Biochemist: The target is the ABC-type transport auxiliary lipoprotein component domain-containing protein from Halomonadaceae, and the sequence here may be one domain of it.
Target sequence: MIVTRSLVLRHCAPVLLAVLGLTGCASTPSPSYRYTLPLDTISAPRTTMDPTHTLVVRPIRMANYLDSEGIVLQLDDITLNQAREHLWAEELGRQLERGLRHRLANRLADTRVLGAGTVNSDALSLRLEVERFQGRYDGLAVASGQWQLHGGQGQLLTQEPFNAQTELDADGYPALVRALGQSWDKVADQLAERIIELQ
Starting minibinder: MRAFLREVVLNYDEAIRRAGSAEERQRLADEFKNGANNLLAMWGRLLEKEGERQLRERGEVDEEGLARAYAEFAELREAFKRVLERLAQ

Computed backbone of the complex, before any changes:
Amino acid sequence: MIVTRSLVLRHCAPVLLAVLGLTGCASTPSPSYRYTLPLDTISAPRTTMDPTHTLVVRPIRMANYLDSEGIVLQLDDITLNQAREHLWAEELGRQLERGLRHRLANRLADTRVLGAGTVNSDALSLRLEVERFQGRYDGLAVASGQWQLHGGQGQLLTQEPFNAQTELDADGYPALVRALGQSWDKVADQLAERIIELQ
Amino acid sequence: MRAFLREVVLNYDEAIRRAGSAEERQRLADEFKNGANNLLAMWGRLLEKEGERQLRERGEVDEEGLARAYAEFAELREAFKRVLERLAQ
Repeated sequence: MIVTRSLVLRHCAPVLLAVLGLTGCASTPSPSYRYTLPLDTISAPRTTMDPTHTLVVRPIRMANYLDSEGIVLQLDDITLNQAREHLWAEELGRQLERGLRHRLANRLADTRVLGAGTVNSDALSLRLEVERFQGRYDGLAVASGQWQLHGGQGQLLTQEPFNAQTELDADGYPALVRALGQSWDKVADQLAERIIELQ
Repeated sequence: MRAFLREVVLNYDEAIRRAGSAEERQRLADEFKNGANNLLAMWGRLLEKEGERQLRERGEVDEEGLARAYAEFAELREAFKRVLERLAQ
């Protein structure tokens, strides 16, 4: 009985692949698709010649499971699926940092926004840890985590969560990537509002 | 829709092939069943909204295309149901 169940389970995957219309897959290379997030990539020209504030955006820390190329789906409350054929074209953390920096520059009119590696003793320092960046089985594209703002002498000004969600409006990975981009834009906008309040 | 489910099938097929015991294979099969059912439910909801999306974006609905998509969804759902019933035995 146990052996019979093992044999059935070992052969069920080929049947499932056949149901999906997958034939001859053992000898054929799998296609892969590469995606970039549709985030801001160019800062708008600044109209303020002498900004009062400087903000340094530090490299974004990503949860370990987000260090892979595969776009992530959450299948239930505890199960994740990392895609094998639908991949980020560039490291996710780099895309998120660049998009965040550009969007913050557009939203913070009186603030010069600088990238990682810049040293400025008077600058505010923004640190993010991204804990989730995935499609979820309820049809939402989720971006969430924690962020900190430090003052020019290293003092903690705030530590707060961020959480943004966007409904998928179509099937497939292109729609998921677009919805994830919208969720990240919402994160940037939430941070901008809070930073303005704290300045 | 097939892309989301295909990605899950690819990973679970590999995991089940690598499993070292019948108990581990059964656990993986149960986990796959739950995840696949959740994705099928999500696909059904997206199909219901597709007509509304087409009207919003194009001003008209491709009713023949939607009917084919619903038929394909129904066929795939029934095929998975039969496979999942075999796994439960």
Every structure and every effect we discuss is computed by a structure prediction model, and no experiment has confirmed any of it. The first round is V to A at position 83, in the binder's helix 3, where V83 rests against the target's L16. Where does the variant land relative to the current lead?

Structural biologist: On par, by prediction, so the starting design stays the lead. A83 has no steady contact with the target, and binder residues L5, R6 and V9 each lose a leucine contact as well. Since the prediction holds level, I infer that this greasy patch adds little.

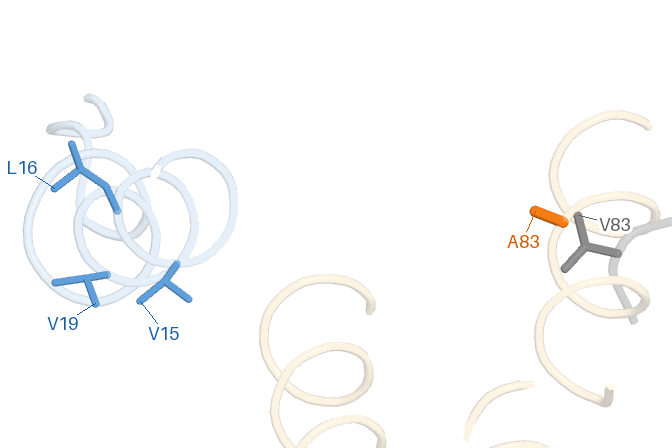
Close-up of V to A at position 83, with the old side chain in gray, the new one in orange and target residues V15, L16 and V19 in blue. Dashes in these pictures mark polar contacts in a single prediction; a bond that most other predictions lack is treated as absent in the text.

Biochemist: Next is L to Y at position 76, also in helix 3. L76 packs against the target's L20. What does the replacement do to the binder's predicted affinity?

Structural biologist: It raises it, plainly, in the model. Y76 is carried forward in the new lead. The tyrosine contacts the target's T23 instead of L20, and the binder's F80 picks up V19, while L5, R6 and V9 lose contacts nearby. Tyrosine is larger than leucine and has a polar hydroxyl, which may suit a spot beside a threonine, though that is an inference.

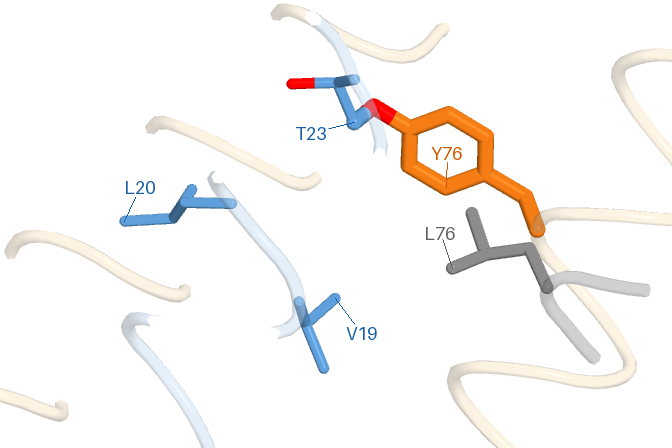
Close-up of L to Y at position 76, with target residues V19, L20 and T23.

Biochemist: Now R to Y at position 45, in helix 2. R45's side chain hydrogen-bonds to the backbone of the target's Y137. Would the binder be expected to hold on more firmly with tyrosine there?

Structural biologist: No, about as firmly as before, so the lead is unchanged. Y45 loses that hydrogen bond and only grazes the target's D138 and E167. The bond seems to be worth little in this setting.

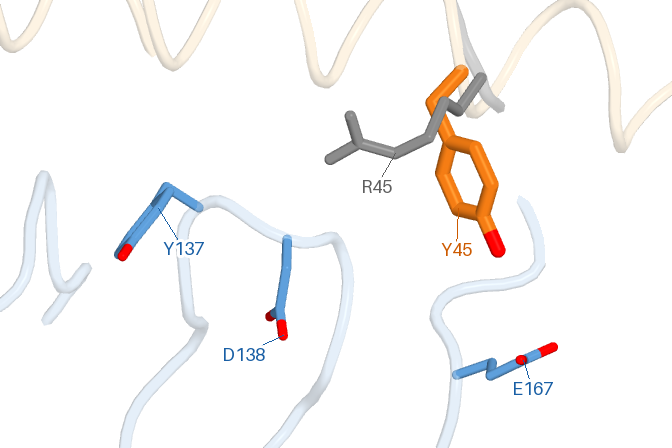
Close-up of R to Y at position 45, with target residues Y137, D138 and E167.

Biochemist: The next round pairs E to R at position 7 with Y to R at position 76. E7, in helix 1, touches the target's A83, R84, E85, H86 and Y173. Its side chain hydrogen-bonds to H86 and to the backbone of R84, E85 and H86, although it sits near the like charge of E85. Y76 touches T23. What is your best estimate: stronger, weaker or preserved binding?

Structural biologist: Much weaker, by this estimate, and the lead stays. The model no longer settles on a binding pose it trusts, so there are no new contacts to read. Arginine is longer than glutamate and may not fit E7's closely bonded site, but the two changes came together and neither can be blamed alone.

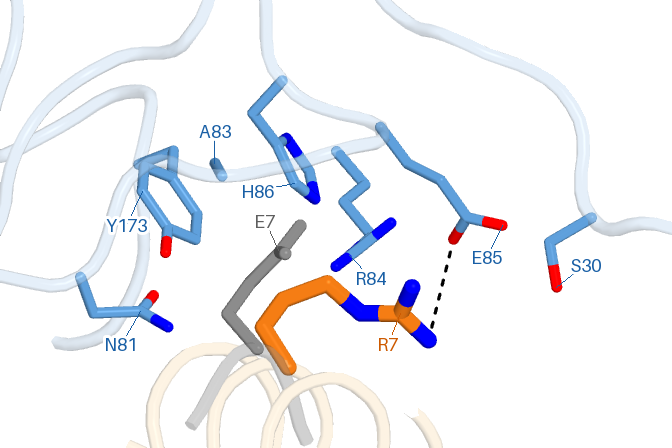
Close-up of E to R at position 7, with target residues S30, N81, A83, R84, E85, H86 and Y173.

Biochemist: Then D to Y at position 13 in helix 1, together with L to M at position 39 in helix 2. D13 lies against the target's L16, and L39 against L73 and L75. Where does this pair land?

Structural biologist: Level with the lead, in the prediction, so neither change is kept. Y13 spreads over A13, L16 and L17 of the target, and M39 touches L75 and Y137. Elsewhere, the binder's E14 loses its salt bridge with R84, and V8 lets go of N81. Perhaps the added greasy contact is offset by those losses.

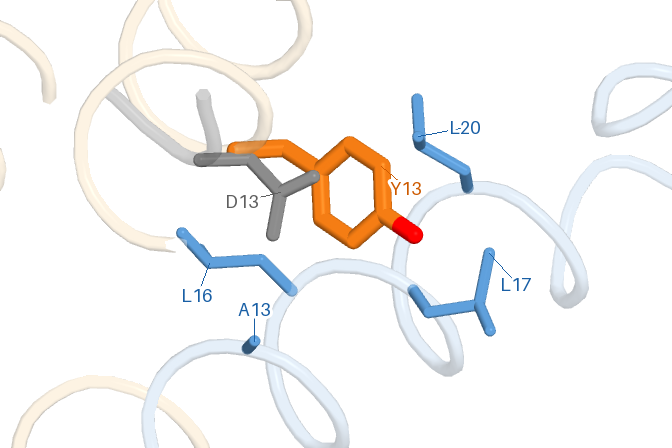
Close-up of D to Y at position 13, with target residues A13, L16, L17 and L20.

Biochemist: Position 13 again, now D to E, alongside R to N at position 45. D13 still touches L16, and R45 still bonds to the backbone of Y137. What happens to the predicted affinity?

Structural biologist: Nothing meaningful; it holds steady, and the lead stands. Neither E13 nor N45 keeps a steady contact with the target. Both sites look tolerant, which fits the earlier rounds at each.

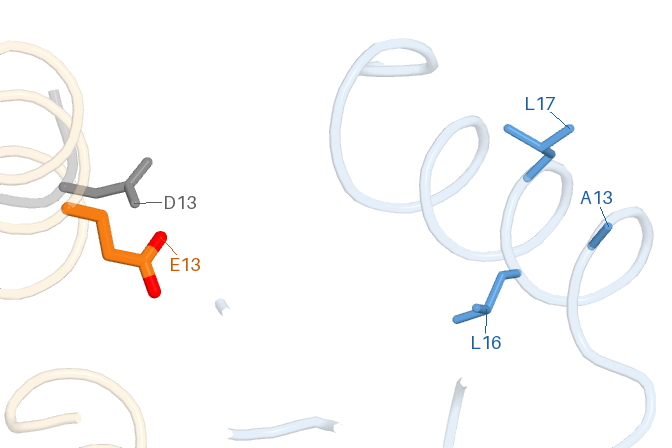
Close-up of D to E at position 13, with target residues A13, L16 and L17.

Biochemist: Consider E to Q at position 14, in helix 1. E14 forms a salt bridge with the target's R84. Does glutamine give a firmer predicted hold?

Structural biologist: No, about the same, and E14 remains in the lead. Q14 is nearly the same size but carries no charge, so the salt bridge is gone and only a light touch on R84 is left. I infer that this ion pair contributes little to the prediction.

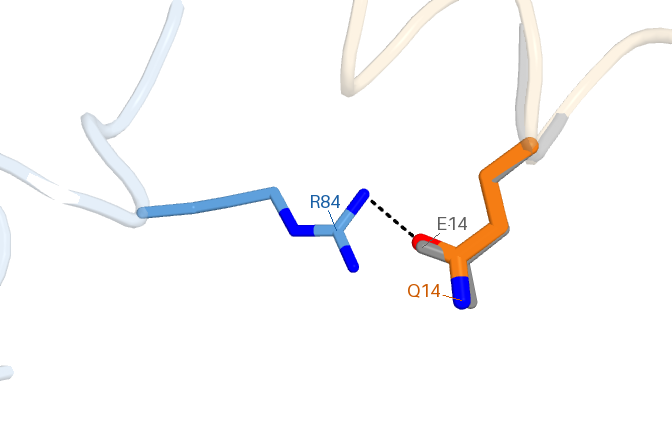
Close-up of E to Q at position 14, with target residue R84.

Biochemist: Next, N to R at position 38 and R to P at position 53, both in helix 2. N38's side chain hydrogen-bonds to the backbone of the target's L75 and also packs on Y137. R53 only skims D169. Does the pair strengthen, weaken or preserve binding, as best you can estimate?

Structural biologist: It weakens binding, by this estimate, and the lead is kept. R38 now lies against D76 and Y137 but has lost the bond to L75, and P53 has no steady contact. The binder's N34 also loses its hydrogen bond to D76. Losing polar bonds to this strand is a plausible cause, yet proline often disturbs helices, and the round cannot separate the two.

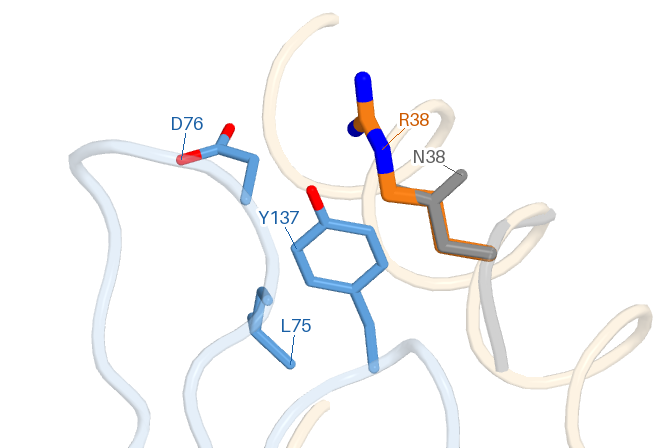
Close-up of N to R at position 38, with target residues L75, D76 and Y137.

Biochemist: Back to helix 1, with A to E at position 3 and R to Y at position 6. A3 packs against the target's Y173, and R6 forms a salt bridge with E85. Where does the double variant land?

Structural biologist: On par again in the model, so the lead does not change. E3 touches H86 and Y173 and its side chain hydrogen-bonds to the backbone of Y173. Y6 exchanges the salt bridge for a hydrogen bond to E85 and adds contact with L20. Keeping a polar link to E85 may be enough at position 6.

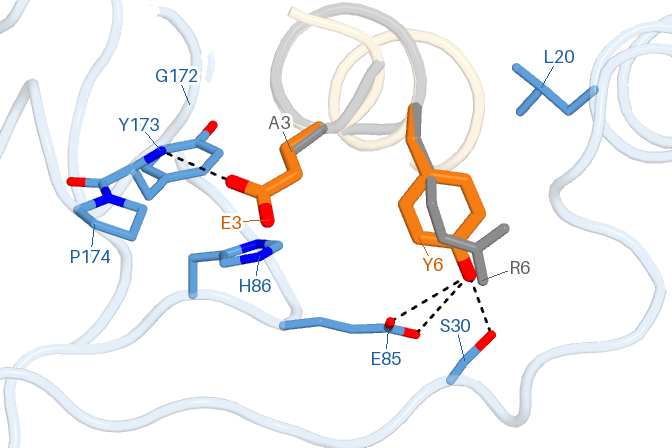
Close-up of R to Y at position 6 and A to E at position 3, with target residues L20, S30, E85, H86, G172, Y173 and P174.

Biochemist: Now E to K at position 7 with G to K at position 35 in helix 2. E7 has the same dense set of contacts around R84 to H86, and G35 lightly touches L75. What does the pair do to predicted affinity?

Structural biologist: It lowers it sharply, and the lead remains. Again the model finds no pose it can stand behind, so the new contacts are unknown. Lysine is longer than glutamate and carries the opposite charge, which could spoil E7's site, but K35 arrived in the same round and may share the blame.

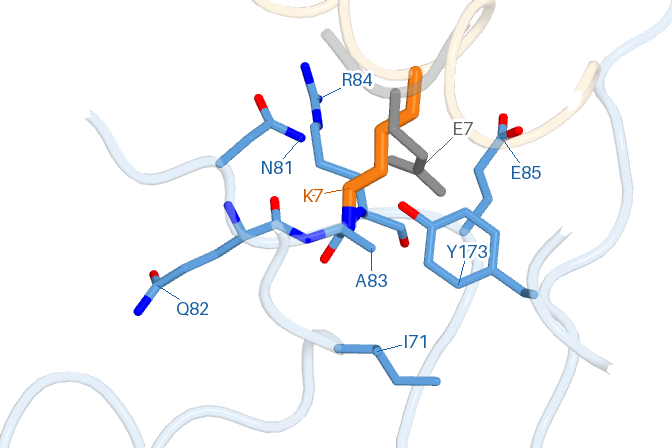
Close-up of E to K at position 7, with the variant laid onto the earlier design's pose and target residues I71, N81, Q82, A83, R84, E85 and Y173.

Biochemist: Then R to K at position 17, near the end of helix 1, and R to I at position 25 in helix 2. R17 touches the target's A13, while R25 has no steady contact. Is a firmer grip predicted?

Structural biologist: No, the grip is expected to be about as firm as before, and the lead holds. K17 keeps the positive charge but only brushes A13, and I25 settles against L9. Contacts at this edge seem to carry little weight.

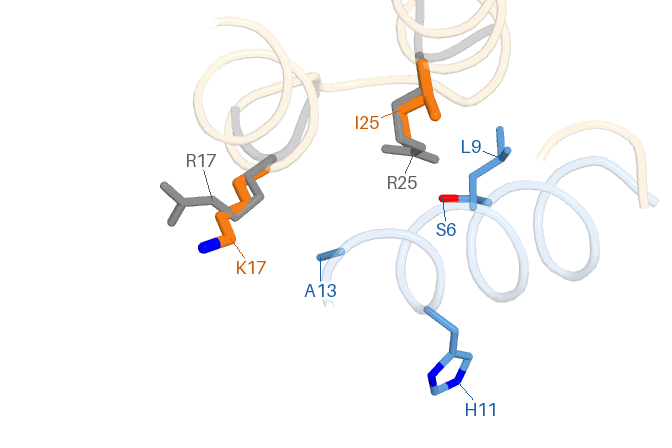
Close-up of R to K at position 17 and R to I at position 25, with target residues S6, L9, H11 and A13.

Biochemist: The next pair is N to D at position 37 in helix 2 and R to V at position 77 in helix 3. Neither N37 nor R77 has a steady contact with the target. Stronger, weaker or preserved?

Structural biologist: Stronger, plainly, by this estimate. D37 and V77 both go into the new lead. Neither touches the target, but the pose shifts: the binder's W43 gains D171 and R45 gains D138, while V9, F32 and L39 each lose a contact. The contacts do not show how the replacements cause this, or which one matters.

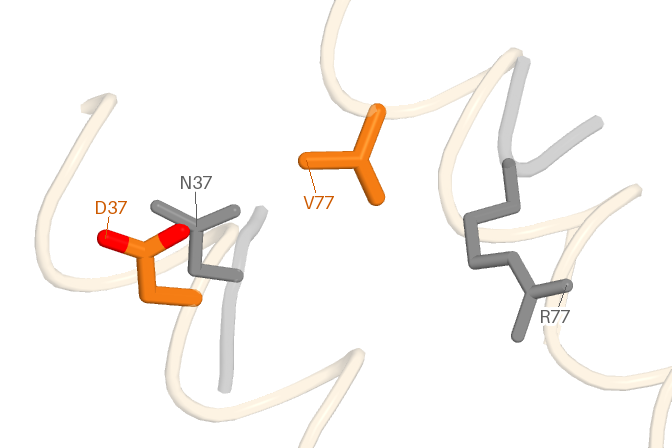
Close-up of N to D at position 37 and R to V at position 77, with no target residue close enough to be drawn.

Biochemist: In helix 1, V to M at position 9 comes with Y to N at position 12. V9 has no steady contact in the current lead, and Y12 lightly touches L75 and T79. Where does this one land?

Structural biologist: Far below the lead, by prediction, so both original residues stay. M9 does reach the target's T23, while N12 has no steady contact. Asparagine is smaller than tyrosine and not aromatic, so its loss of surface may contribute, but such light contacts don't explain so large a drop, and the changes came together.

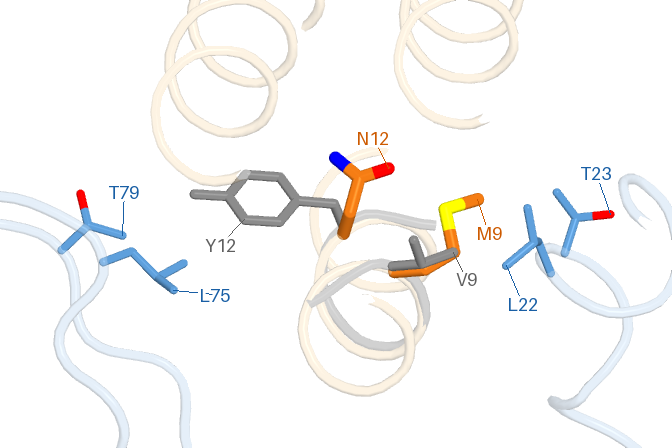
Close-up of V to M at position 9 and Y to N at position 12, with target residues L22, T23, L75 and T79.

Biochemist: Next is A to V at position 79, in helix 3. A79 has no steady contact with the target. Any effect on predicted affinity?

Structural biologist: Nothing meaningful, and the lead is unchanged. V79 is slightly larger but has no steady contact either, which fits a flat result.

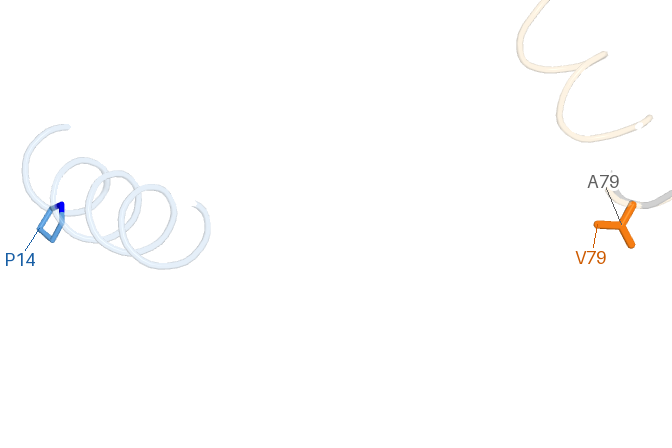
Close-up of A to V at position 79, with target residue P14.

Biochemist: Position 6 returns, this time as R to H. R6 still holds its salt bridge with the target's E85. Would histidine be expected to grip more firmly?

Structural biologist: No, about as firmly as before, so R6 stays in the lead. H6 hydrogen-bonds to E85 in place of the salt bridge. As with tyrosine here, a polar partner for E85 seems to suffice.

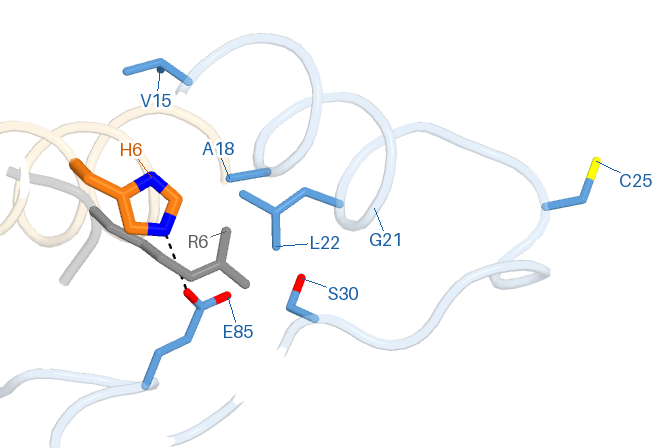
Close-up of R to H at position 6, with target residues V15, A18, G21, L22, C25, S30 and E85.

Biochemist: Now E to Q at position 7 with V to I at position 83. E7 keeps its full set of contacts, and V83 has none that is steady. What is your estimate?

Structural biologist: Binding is preserved, by this estimate, and the lead stands. Q7 still touches A83, E85, H86 and Y173, and its side chain still bonds to the backbone of R84 and E85, and to E85 itself. I83 gains nothing steady. Glutamine is close to glutamate in size and also polar, so it probably fits the same site without the charge.

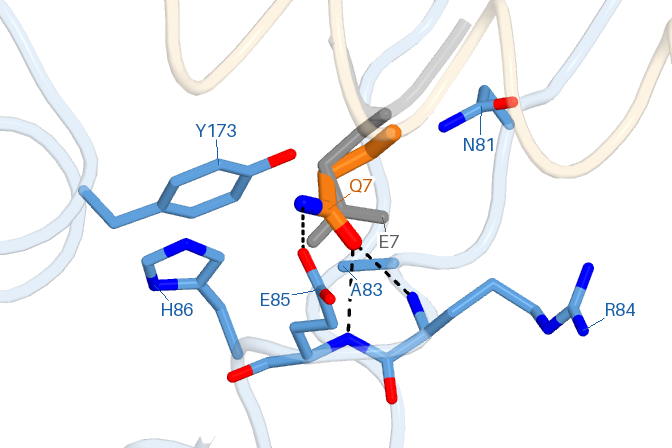
Close-up of E to Q at position 7, with target residues N81, A83, R84, E85, H86 and Y173.

Biochemist: And E to Y at position 7 with N to L at position 38? E7 is as before, and N38 bonds to the backbone of L75 and packs on Y137. Where does that land?

Structural biologist: Far below the lead in the prediction, so neither is adopted. The model gives no trustworthy pose. Tyrosine is much bulkier than glutamate, and leucine cannot make N38's side-chain hydrogen bond. Either could be at fault.

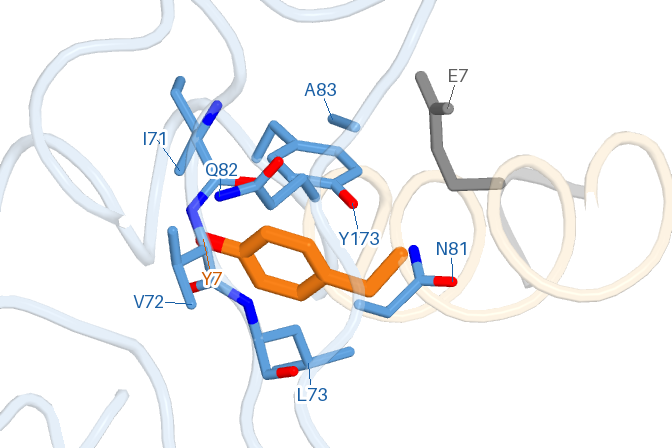
Close-up of E to Y at position 7, with the variant laid onto the earlier design's pose and target residues I71, V72, L73, N81, Q82, A83 and Y173.

Biochemist: Which design is the overall best?

Structural biologist: The one carrying Y76, D37 and V77, which is predicted to be far better than the start.
Final design: MRAFLREVVLNYDEAIRRAGSAEERQRLADEFKNGADNLLAMWGRLLEKEGERQLRERGEVDEEGLARAYAEFAEYVEAFKRVLERLAQ

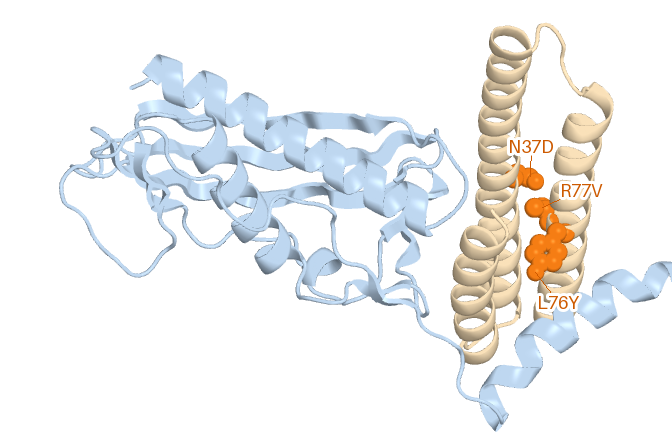
The whole final complex, with the target in pale blue, the binder in pale orange and the side chains that differ from the start shown as orange spheres.

Biochemist: So what does this target want from a binder?

Structural biologist: The predictions favor a polar side chain of glutamate's size at position 7, facing R84 to H86. Glutamine holds level there, while arginine, lysine and tyrosine all coincide with collapse, though always beside a second change. Position 38 favors a small polar residue that can bond to the backbone of L75; arginine and leucine both appear in losing pairs. Position 6 needs only a polar partner for E85.

In the final model, F4 fills a greasy pocket formed by L73, L168, Y173 and L176, M42 covers Y137 and G139, and K49 pairs with E167. None of those three was varied, so their importance is inferred from contacts alone.

Tyrosine at position 76 is the one gain traced to a single replacement. D37 and V77 help as a pair, for reasons the contacts leave open. Positions 13, 14, 45, 79 and 83 tolerate what was tried. What to avoid is long or bulky side chains at position 7, giving up N38's bond, and the joint change of V9 and Y12.